Scientist: An exposed tryptophan stands out on the target, a cyclophilin TM1367-like domain-containing protein, among strand edges, prolines and charged side chains.

The target sequence is MGTLVLIFESVGEVEVELSGKNPKTVEAIIRATPFESRVNLWGDEIYFRTPVKVPQEVGEEVVELGAVAYWPPGDALCVFFGPTPVSRPGEIRPASPVNVIGRVKGDLERLRKVKQGERVRVEYRP

The starting binder, an 88-residue minibinder, is QLDFKKFSSQAMAIAMIRNPERFSEEERKYLPEFRKYLEDILKELEKKEGSVDYKFKEKNGGKTGSIFFEKEEAKELKEKLRKYLAEQ

Predicted starting complex, target first:
């Protein structure tokens, strides 16, 4: 399985190690690449719209640090690098269940430098 | 099924306006609970033409979020919000 790459104007390339949890969602994301979007922020979460429209697959209400997931209500990819506004102590909680597709490789600290409204490009590298 | 009593999010309200088909009829019945938020966003969208950078705090205080609307997205959302709010 190849690598999904998120390219942020402010910080450059962020690699995502894809998982097998939600294979239909992963396949749909890969087929849609390359695409561009604009960054939104929600606590310690980056999210942005995609051209992908798929339903909830194996939805998770709580995710691990560094999770990358698809959020069906907003057709969005999400990157979780800390608590969200609805997180309970010690957890990272999306607004509603998400299809986890992978995890950010490497250091998460540079994600804190990503700016609201900046461009992001999503690529798949086989 | 979403549990709207536990999940009060301004991003969720926008998602319902933009993608009502992604929500069940029962879930959409909670949209009126976001009315004040939707009115606040429409007020921001009406201040100028073009893209809009909207920043907000969630109900639990202290926590922030933001939504960036591209020019065409802002125009489309403005129209949908006007329609929804007028149908009350």
């Amino acid at each position: 399985m190849g690598t999904l790459v998120l390219i942020f104007e402010s910080v450059g390339e962020v690699e995502v190690e894809l998982s097998g949890k939600n294979p239909k969602t992963v396949e749909a994301i890969i087929r849609a690449t390359p695409f561009e979007s604009r960054v939104n922020l929600w606590g310690d979460e980056i999210y942005f719209r995609t051209p992908v429209k798929v339903p909830q697959e194996v939805g998770e209400e709580v995710v691990e640090l560094g999770a990358v997931a698809y959020w069906p209500p907003g057709d969005a990819l999400c990157v979780f690098f800390g608590p969200t506004p609805v997180s309970r102590p010690g957890e990272i909680r999306p607004a509603s269940p998400v299809n986890v597709i992978g995890r950010v490789k490497g250091d998460l600290e540079r994600l804190r430098k990503v700016k609201q409204g900046e461009r992001v490009r999503v690529e798949y590298r086989p | 099924q979403l549990d709207f009593k536990k999940f009060s999010s301004q991003a969720m309200a926008i998602a319902m306006i933009r993608n009502p088909e992604r929500f069940s009829e029962e879930e959409r019945k909670y949209l009126p609970e976001f009315r004040k938020y939707l009115e606040d966003i429409l007020k921001e969208l009406e201040k100028k033409e073009g893209s809009v950078d909207y920043k907000f705090k969630e109900k639990n205080g202290g926590k922030t979020g933001s939504i960036f609307f591209e020019k065409e997205e802002a125009k489309e959302l403005k129209e949908k919000l006007r329609k929804y709010l007028a149908e009350q």

Colleague: Every structure and outcome here is computed, and none is measured. Each trial makes swaps in the baseline, the best binder so far, and is compared with it.

Scientist: What does Leu2Arg/Arg22Ile/Phe68Tyr do?

Colleague: Predicted affinity decreases. The binder's loop residue Arg22 forms a salt bridge with target Asp75 and hydrogen bonds to the backbone of Val54 and Pro72. Isoleucine can do neither and simply rests on target Pro73, a plausible cost. Binder loop position 2 shifts from target Ser96 to Pro97, while strand position 68 keeps its contacts.

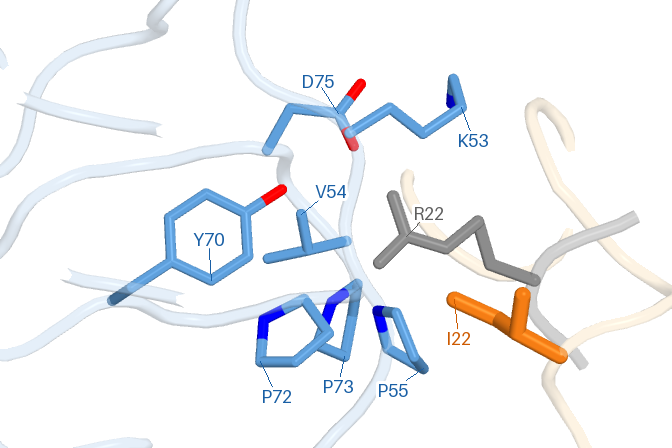
Arg22Ile near target Val54, Pro72, Pro73 and Asp75, with the old side chain gray, the new one orange and target residues blue. The close-ups each come from a single predicted structure, whose polar contacts are dashed; a bond that most other predictions lack is treated as absent in the text.

Scientist: And Arg22Gly/Asp53Glu/Glu58Arg?

Colleague: Predicted affinity decreases sharply, and the binder has no reliable placement. Glycine removes the side chain at 22. The other swaps, in the binder's first strand, alter Asp53, which hydrogen bonds to target Gln116, and Glu58, which does so to target Trp42. Their effects can't be separated.

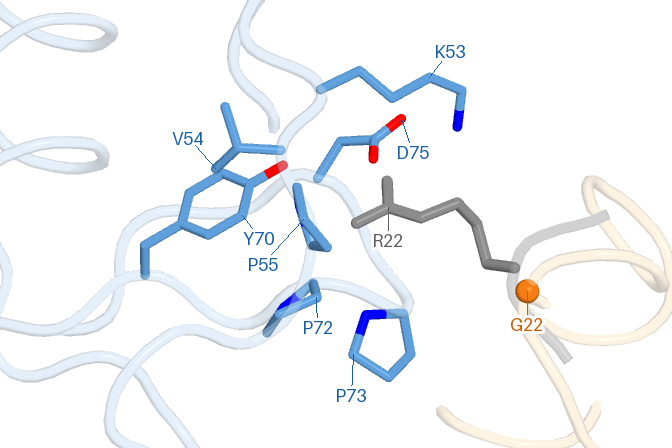
Arg22Gly beside target Val54, Pro72 and Asp75.

Scientist: How does Met12Arg/Arg18Glu/Glu73Ala fare?

Colleague: There is a large decrease in predicted affinity, with no trustworthy docking. Met12, in the binder's first helix, lies against target Trp71, Pro73 and Ala95, a nonpolar patch that probably resists a charge. Alanine in the third helix also removes a salt bridge to target Arg49. Any relief of repulsion between Arg49 and the binder's helical Arg18 falls short.

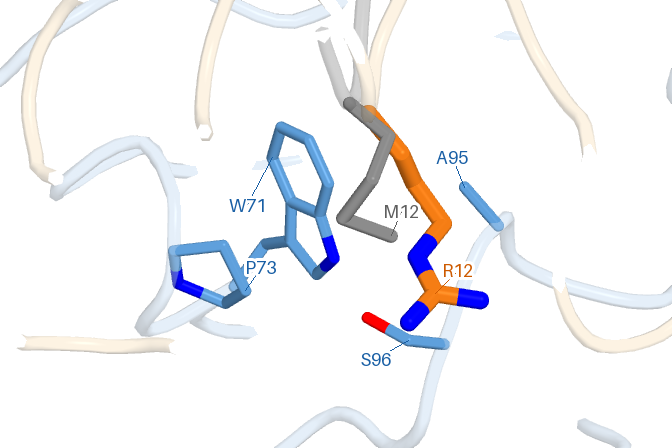
Met12Arg among target Trp71, Pro73 and Ala95.

Scientist: What about Arg22Lys alone?

Colleague: Predicted affinity decreases. Lysine keeps the salt bridge to target Asp75 and the bond to Pro72's backbone, but loses the one to Val54. Charge alone seems insufficient: arginine's broad guanidinium group can serve more acceptors at once.

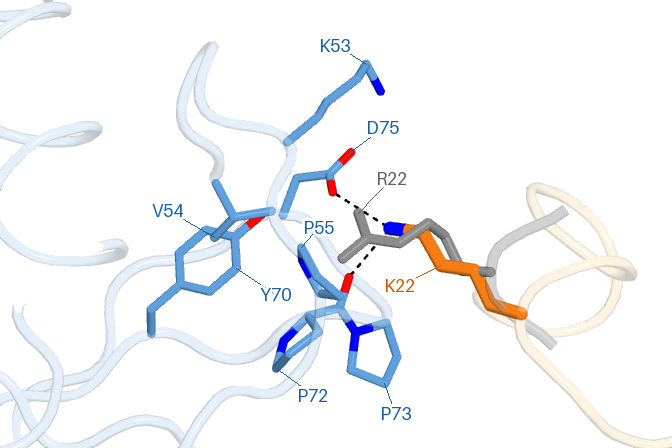
Arg22Lys near target Val54, Pro72 and Asp75.

Scientist: What follows from Phe7Gln/Asn19Glu/Glu70Tyr?

Colleague: A steep decrease in predicted affinity, leaving the complex uncertain. All are binder loop positions. Asn19 hydrogen bonds to target Pro73's backbone, where glutamate has no hydrogen to donate, and tyrosine cannot replace Glu70's salt bridge to target Arg38. Phe7 only grazes the target in the baseline.

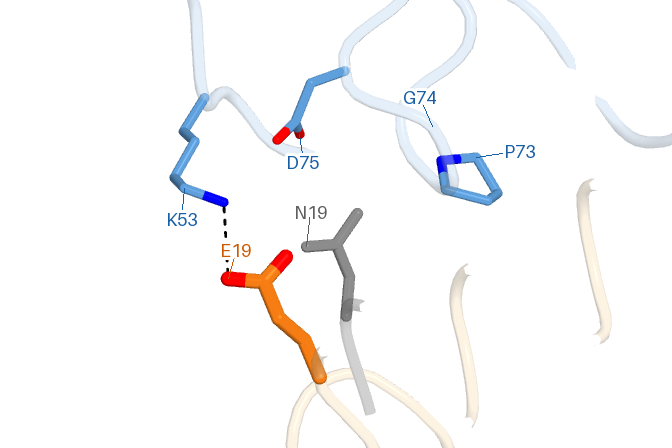
Asn19Glu near target Pro73, Gly74 and Asp75.

Scientist: And Met12Lys/Arg22Gln/Glu73Asp?

Colleague: Predicted affinity decreases greatly, and no dependable binding mode emerges. The binder brings a charge to the target's Trp71 patch, loses its positive partner for Asp75 and shortens its reach toward Arg49. Any of these could contribute.

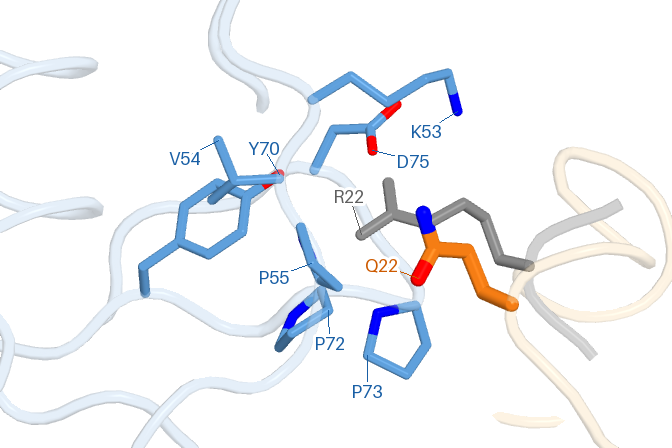
Arg22Gln beside target Val54, Pro72 and Asp75.

Scientist: How about Ala15Gly/Arg22Met?

Colleague: The decrease in predicted affinity is large, and the binder's position is unresolved. Glycine removes the methyl group resting on target Pro73 and may loosen the binder's first helix. Methionine is long but lacks arginine's charge and hydrogen-bond donors.

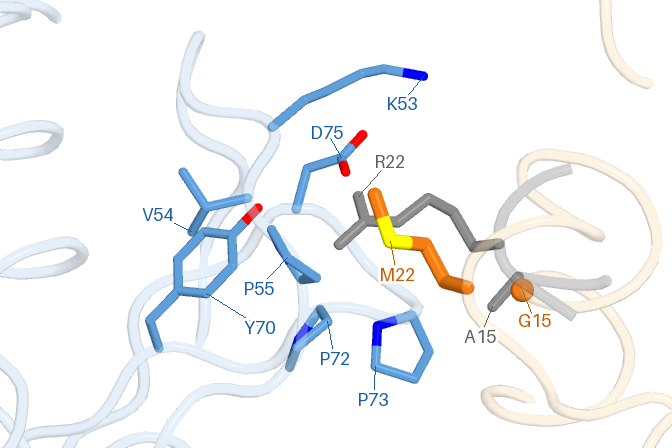
Ala15Gly/Arg22Met near target Pro72, Pro73 and Asp75.

Scientist: What happens with Leu2Ser/Arg22His?

Colleague: Predicted affinity decreases. Serine gives up the contact with target Ser96, and the shorter, mostly neutral histidine only brushes target Pro72, Pro73 and Asp75. Binder Ser9 and Met12 gain contacts with target Trp42 and Ser96, respectively, apparently too little to compensate.

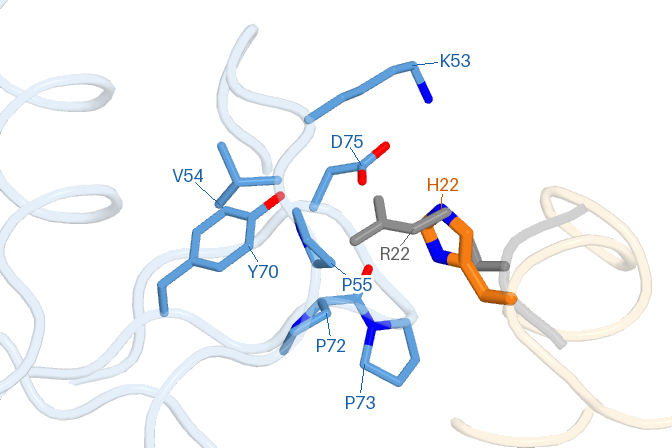
Leu2Ser/Arg22His at position 22, beside target Pro72, Pro73 and Asp75.

Scientist: And Ser9Thr?

Colleague: Predicted affinity is essentially unchanged, so the baseline stays. This binder loop residue skims target Trp42 and Ala95 as serine, and just Trp42 as threonine. The added methyl seems to find little to grip.

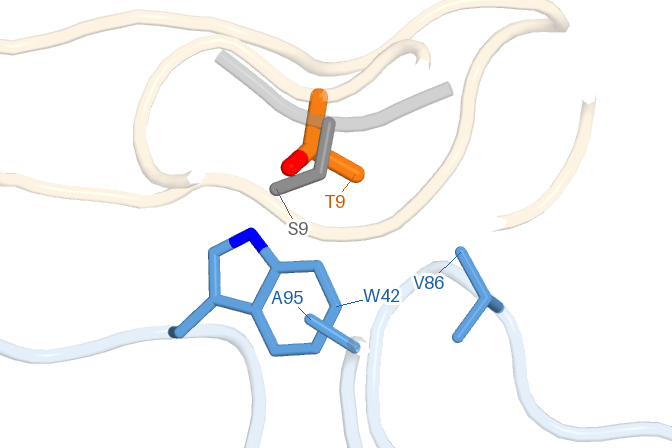
Ser9Thr near target Trp42, Val86 and Ala95.

Scientist: What does Phe7Ala/Met12Gln give?

Colleague: A decrease in predicted affinity. Alanine touches target Val86, but glutamine makes only glancing contact around target Trp71, where methionine packs. A polar amide probably suits that patch poorly, though losing the binder's phenyl ring may matter too.

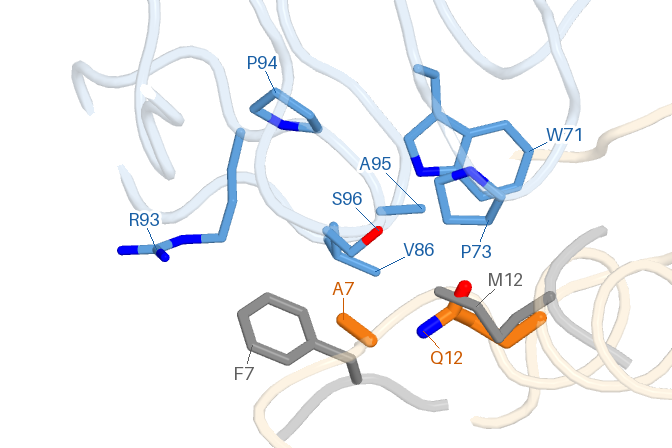
Phe7Ala/Met12Gln near target Trp71, Val86, Ala95 and Ser96.

Scientist: How does Ala11Val fare?

Colleague: Predicted affinity increases, and this becomes the baseline. In the binder's first helix, alanine hardly reaches target Tyr47 and Trp71. Valine packs against both and against Trp42 as well, so its branched side chain appears to fill a gap among the aromatic rings.

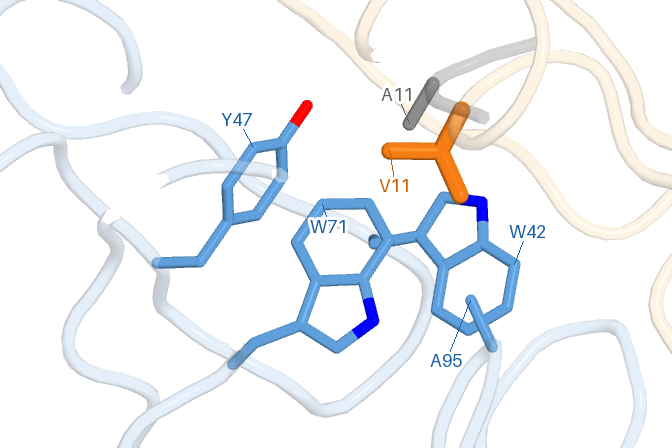
Ala11Val among target Trp42, Tyr47 and Trp71.

Scientist: And Tyr30Leu?

Colleague: Here predicted affinity decreases. Neither residue, in the binder's second helix, holds a target contact, so the effect looks indirect. Binder Lys6 loses a salt bridge to target Glu61, and binder Phe7 leaves Glu61 and Ser96, despite gains by binder Met12 and Glu73. The tyrosine may support the binder's shape.

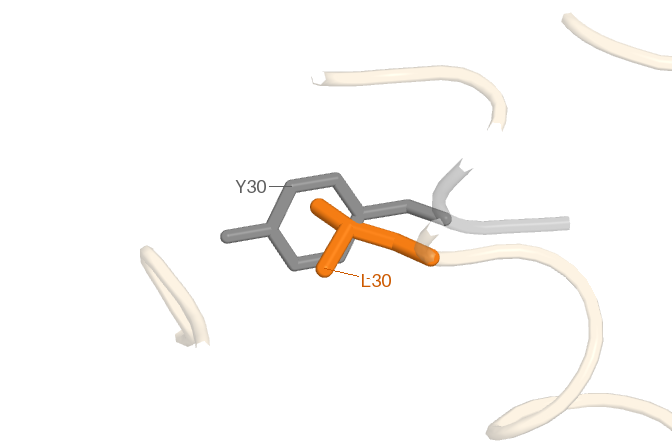
Tyr30Leu, with no target residue close enough to draw.

Scientist: What about Glu21Tyr/Lys63Ser/Phe68Tyr?

Colleague: Predicted affinity holds about level, and the swaps aren't kept. Binder loop position 21 trades a salt bridge with target Lys53 for hydrogen bonds to Lys53 and Asp75, and binder Arg22 no longer crowds Lys53's like charge. In the binder's second strand, position 63 still meets target Pro85, and 68 still meets Arg38 and Gly117.

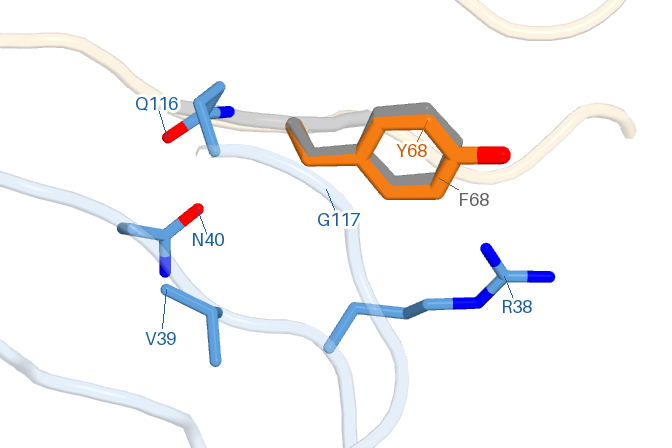
Phe68Tyr beside target Arg38, Asn40 and Gly117.

Scientist: What comes of Gly61Ser/Ile67Val?

Colleague: An increase in predicted affinity, and both swaps enter the baseline. Serine gives an unengaged binder loop position packing against target Pro85 and a hydrogen bond to its backbone. In the second strand, valine loosens isoleucine's contacts with target Asn40 and Gln116, while binder Lys55 settles on Gln116 and binder Phe7 leaves Glu61. Serine is a plausible contributor, but neither swap is isolated.

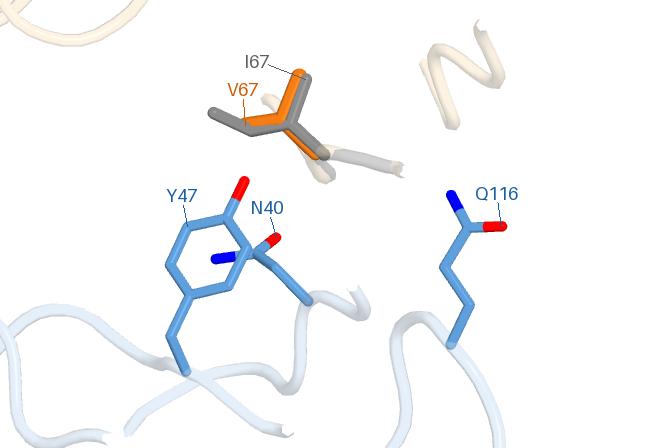
Ile67Val near target Asn40, Tyr47 and Gln116.

Scientist: And Ser51Glu/Lys63Met/Ser66Gly?

Colleague: Predicted affinity increases, so all three carry forward. Glutamate, in a binder loop, adds a salt bridge to target Arg38. Methionine extends position 63's packing from target Pro85 to Gly43 and Thr84, suiting an uncharged surface. Glycine, in the same strand, drops serine's side-chain bond to target Leu41 and its Gln116 contact, but retains the backbone bonds to Leu41 and Tyr47. The credit belongs to the combination.

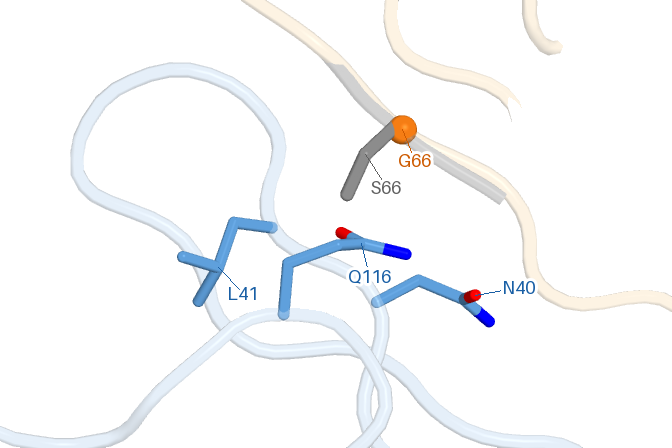
Ser66Gly beside target Asn40, Leu41 and Gln116.

Scientist: What does Met12Leu do?

Colleague: Predicted affinity decreases. Leucine meets target Ala95 instead of Trp71 and Pro73. Binder Lys6 also loses target Glu61, and binder Phe7 comes off Ser96 and Pro97. Being nonpolar seems insufficient here, and methionine's flexible, unbranched shape probably matters.

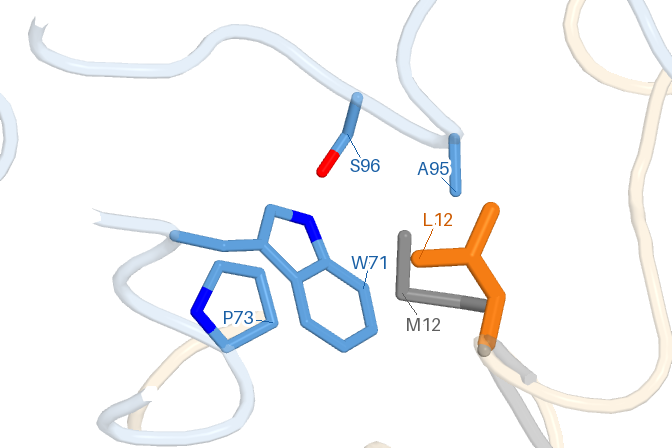
Met12Leu among target Trp71, Pro73 and Ala95.

Scientist: How about Asp3Asn/Arg18Glu/Arg22Lys?

Colleague: The result is a decrease in predicted affinity. Glutamate turns repulsion with target Arg49 into a salt bridge, but lysine loses arginine's hydrogen bonds to target Val54 and Tyr70. Binder Phe7 and Val11 shed some packing, and loop position 3 stays clear of the target. Lysine's earlier result makes it a suspect, leaving glutamate's own worth unknown.

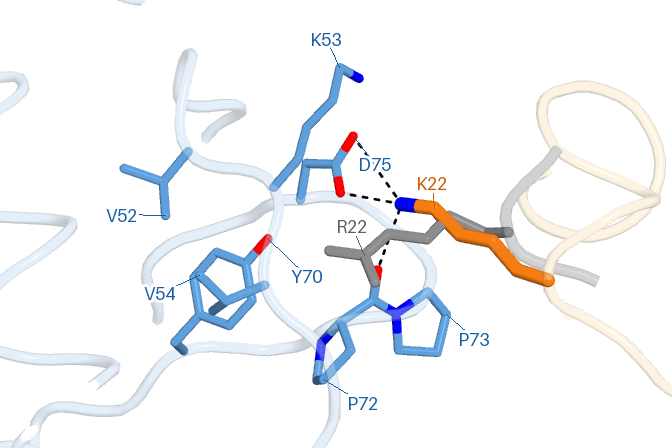
Arg22Lys near target Val54, Tyr70, Pro72 and Asp75.

Scientist: And Phe68Tyr alone?

Colleague: Predicted affinity barely moves, and phenylalanine stays. Either ring lies on target Arg38 while the binder's backbone bonds to target Asn40, so the hydroxyl appears to add nothing. Binder Glu58 loses its packing on target Trp42 without evident net cost.

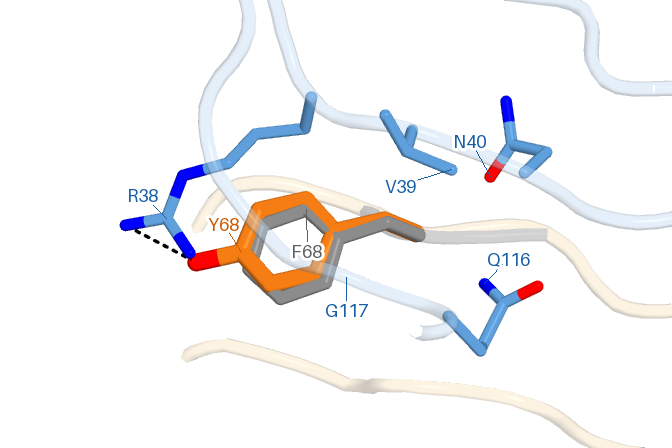
Phe68Tyr beside target Arg38 and Asn40.

Scientist: What happens with Asp3Asn/Phe7Ser/Arg22Lys?

Colleague: Predicted affinity decreases. Serine touches target Val86 in place of the ring's spread across Glu61, Ser96 and Pro97, and lysine again misses target Val54 and Tyr70. Position 3 remains uninvolved. Binder Lys6 loses its salt bridge, and binder Met12 slides from target Pro73 toward Ala95 and Ser96. Several losses may add up.

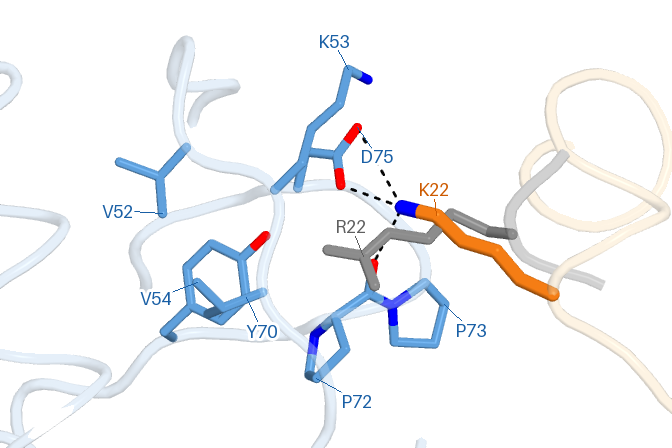
Arg22Lys beside target Val54, Tyr70 and Asp75.

Scientist: Which design is best overall?

Colleague: The one carrying Ala11Val/Ser51Glu/Gly61Ser/Lys63Met/Ser66Gly/Ile67Val. Its predicted affinity is far above the starting binder's, and its interface is modelled with confidence.

Its sequence is QLDFKKFSSQVMAIAMIRNPERFSEEERKYLPEFRKYLEDILKELEKKEGEVDYKFKEKNSGMTGGVFFEKEEAKELKEKLRKYLAEQ

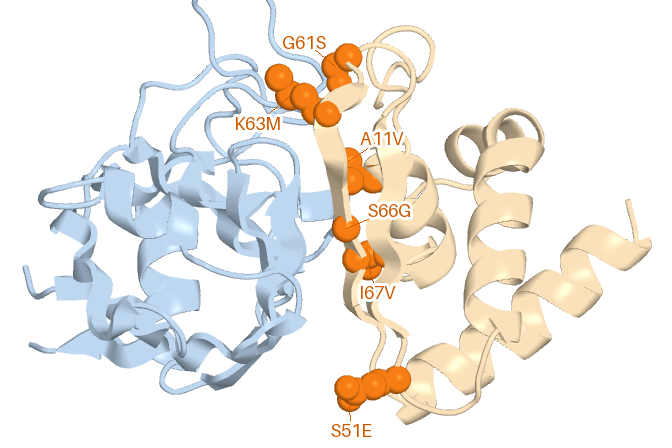
The whole final complex, with the target pale blue, the binder pale orange and side chains that differ from the start as orange spheres.

Scientist: So what does this target want from a binder?

Colleague: The predictions favor nonpolar side chains of the appropriate shape on the first helix: Val11 among target Trp42, Tyr47 and Trp71, with Met12 and Ala15 against Trp71 and Pro73. They favor arginine at binder position 22, pairing with target Asp75 while bonding to Val54, Tyr70 and Pro72.

The binder's second strand holds target Asn40, Leu41 and Gly43 through backbone bonds, with either phenylalanine or tyrosine at 68. Binder Ser61 and Met63 cover target Pro85, and binder Glu51, Glu70 and Glu73 pair with the target's Arg38 and Arg49, although the evidence for these comes from combined swaps.

The predictions weigh against replacing the binder's Arg22, even with lysine, and against leucine or polar side chains at 12. Trimming Phe7 looks risky, though it is never changed alone, and Tyr30 is best kept despite making no steady contact with the target.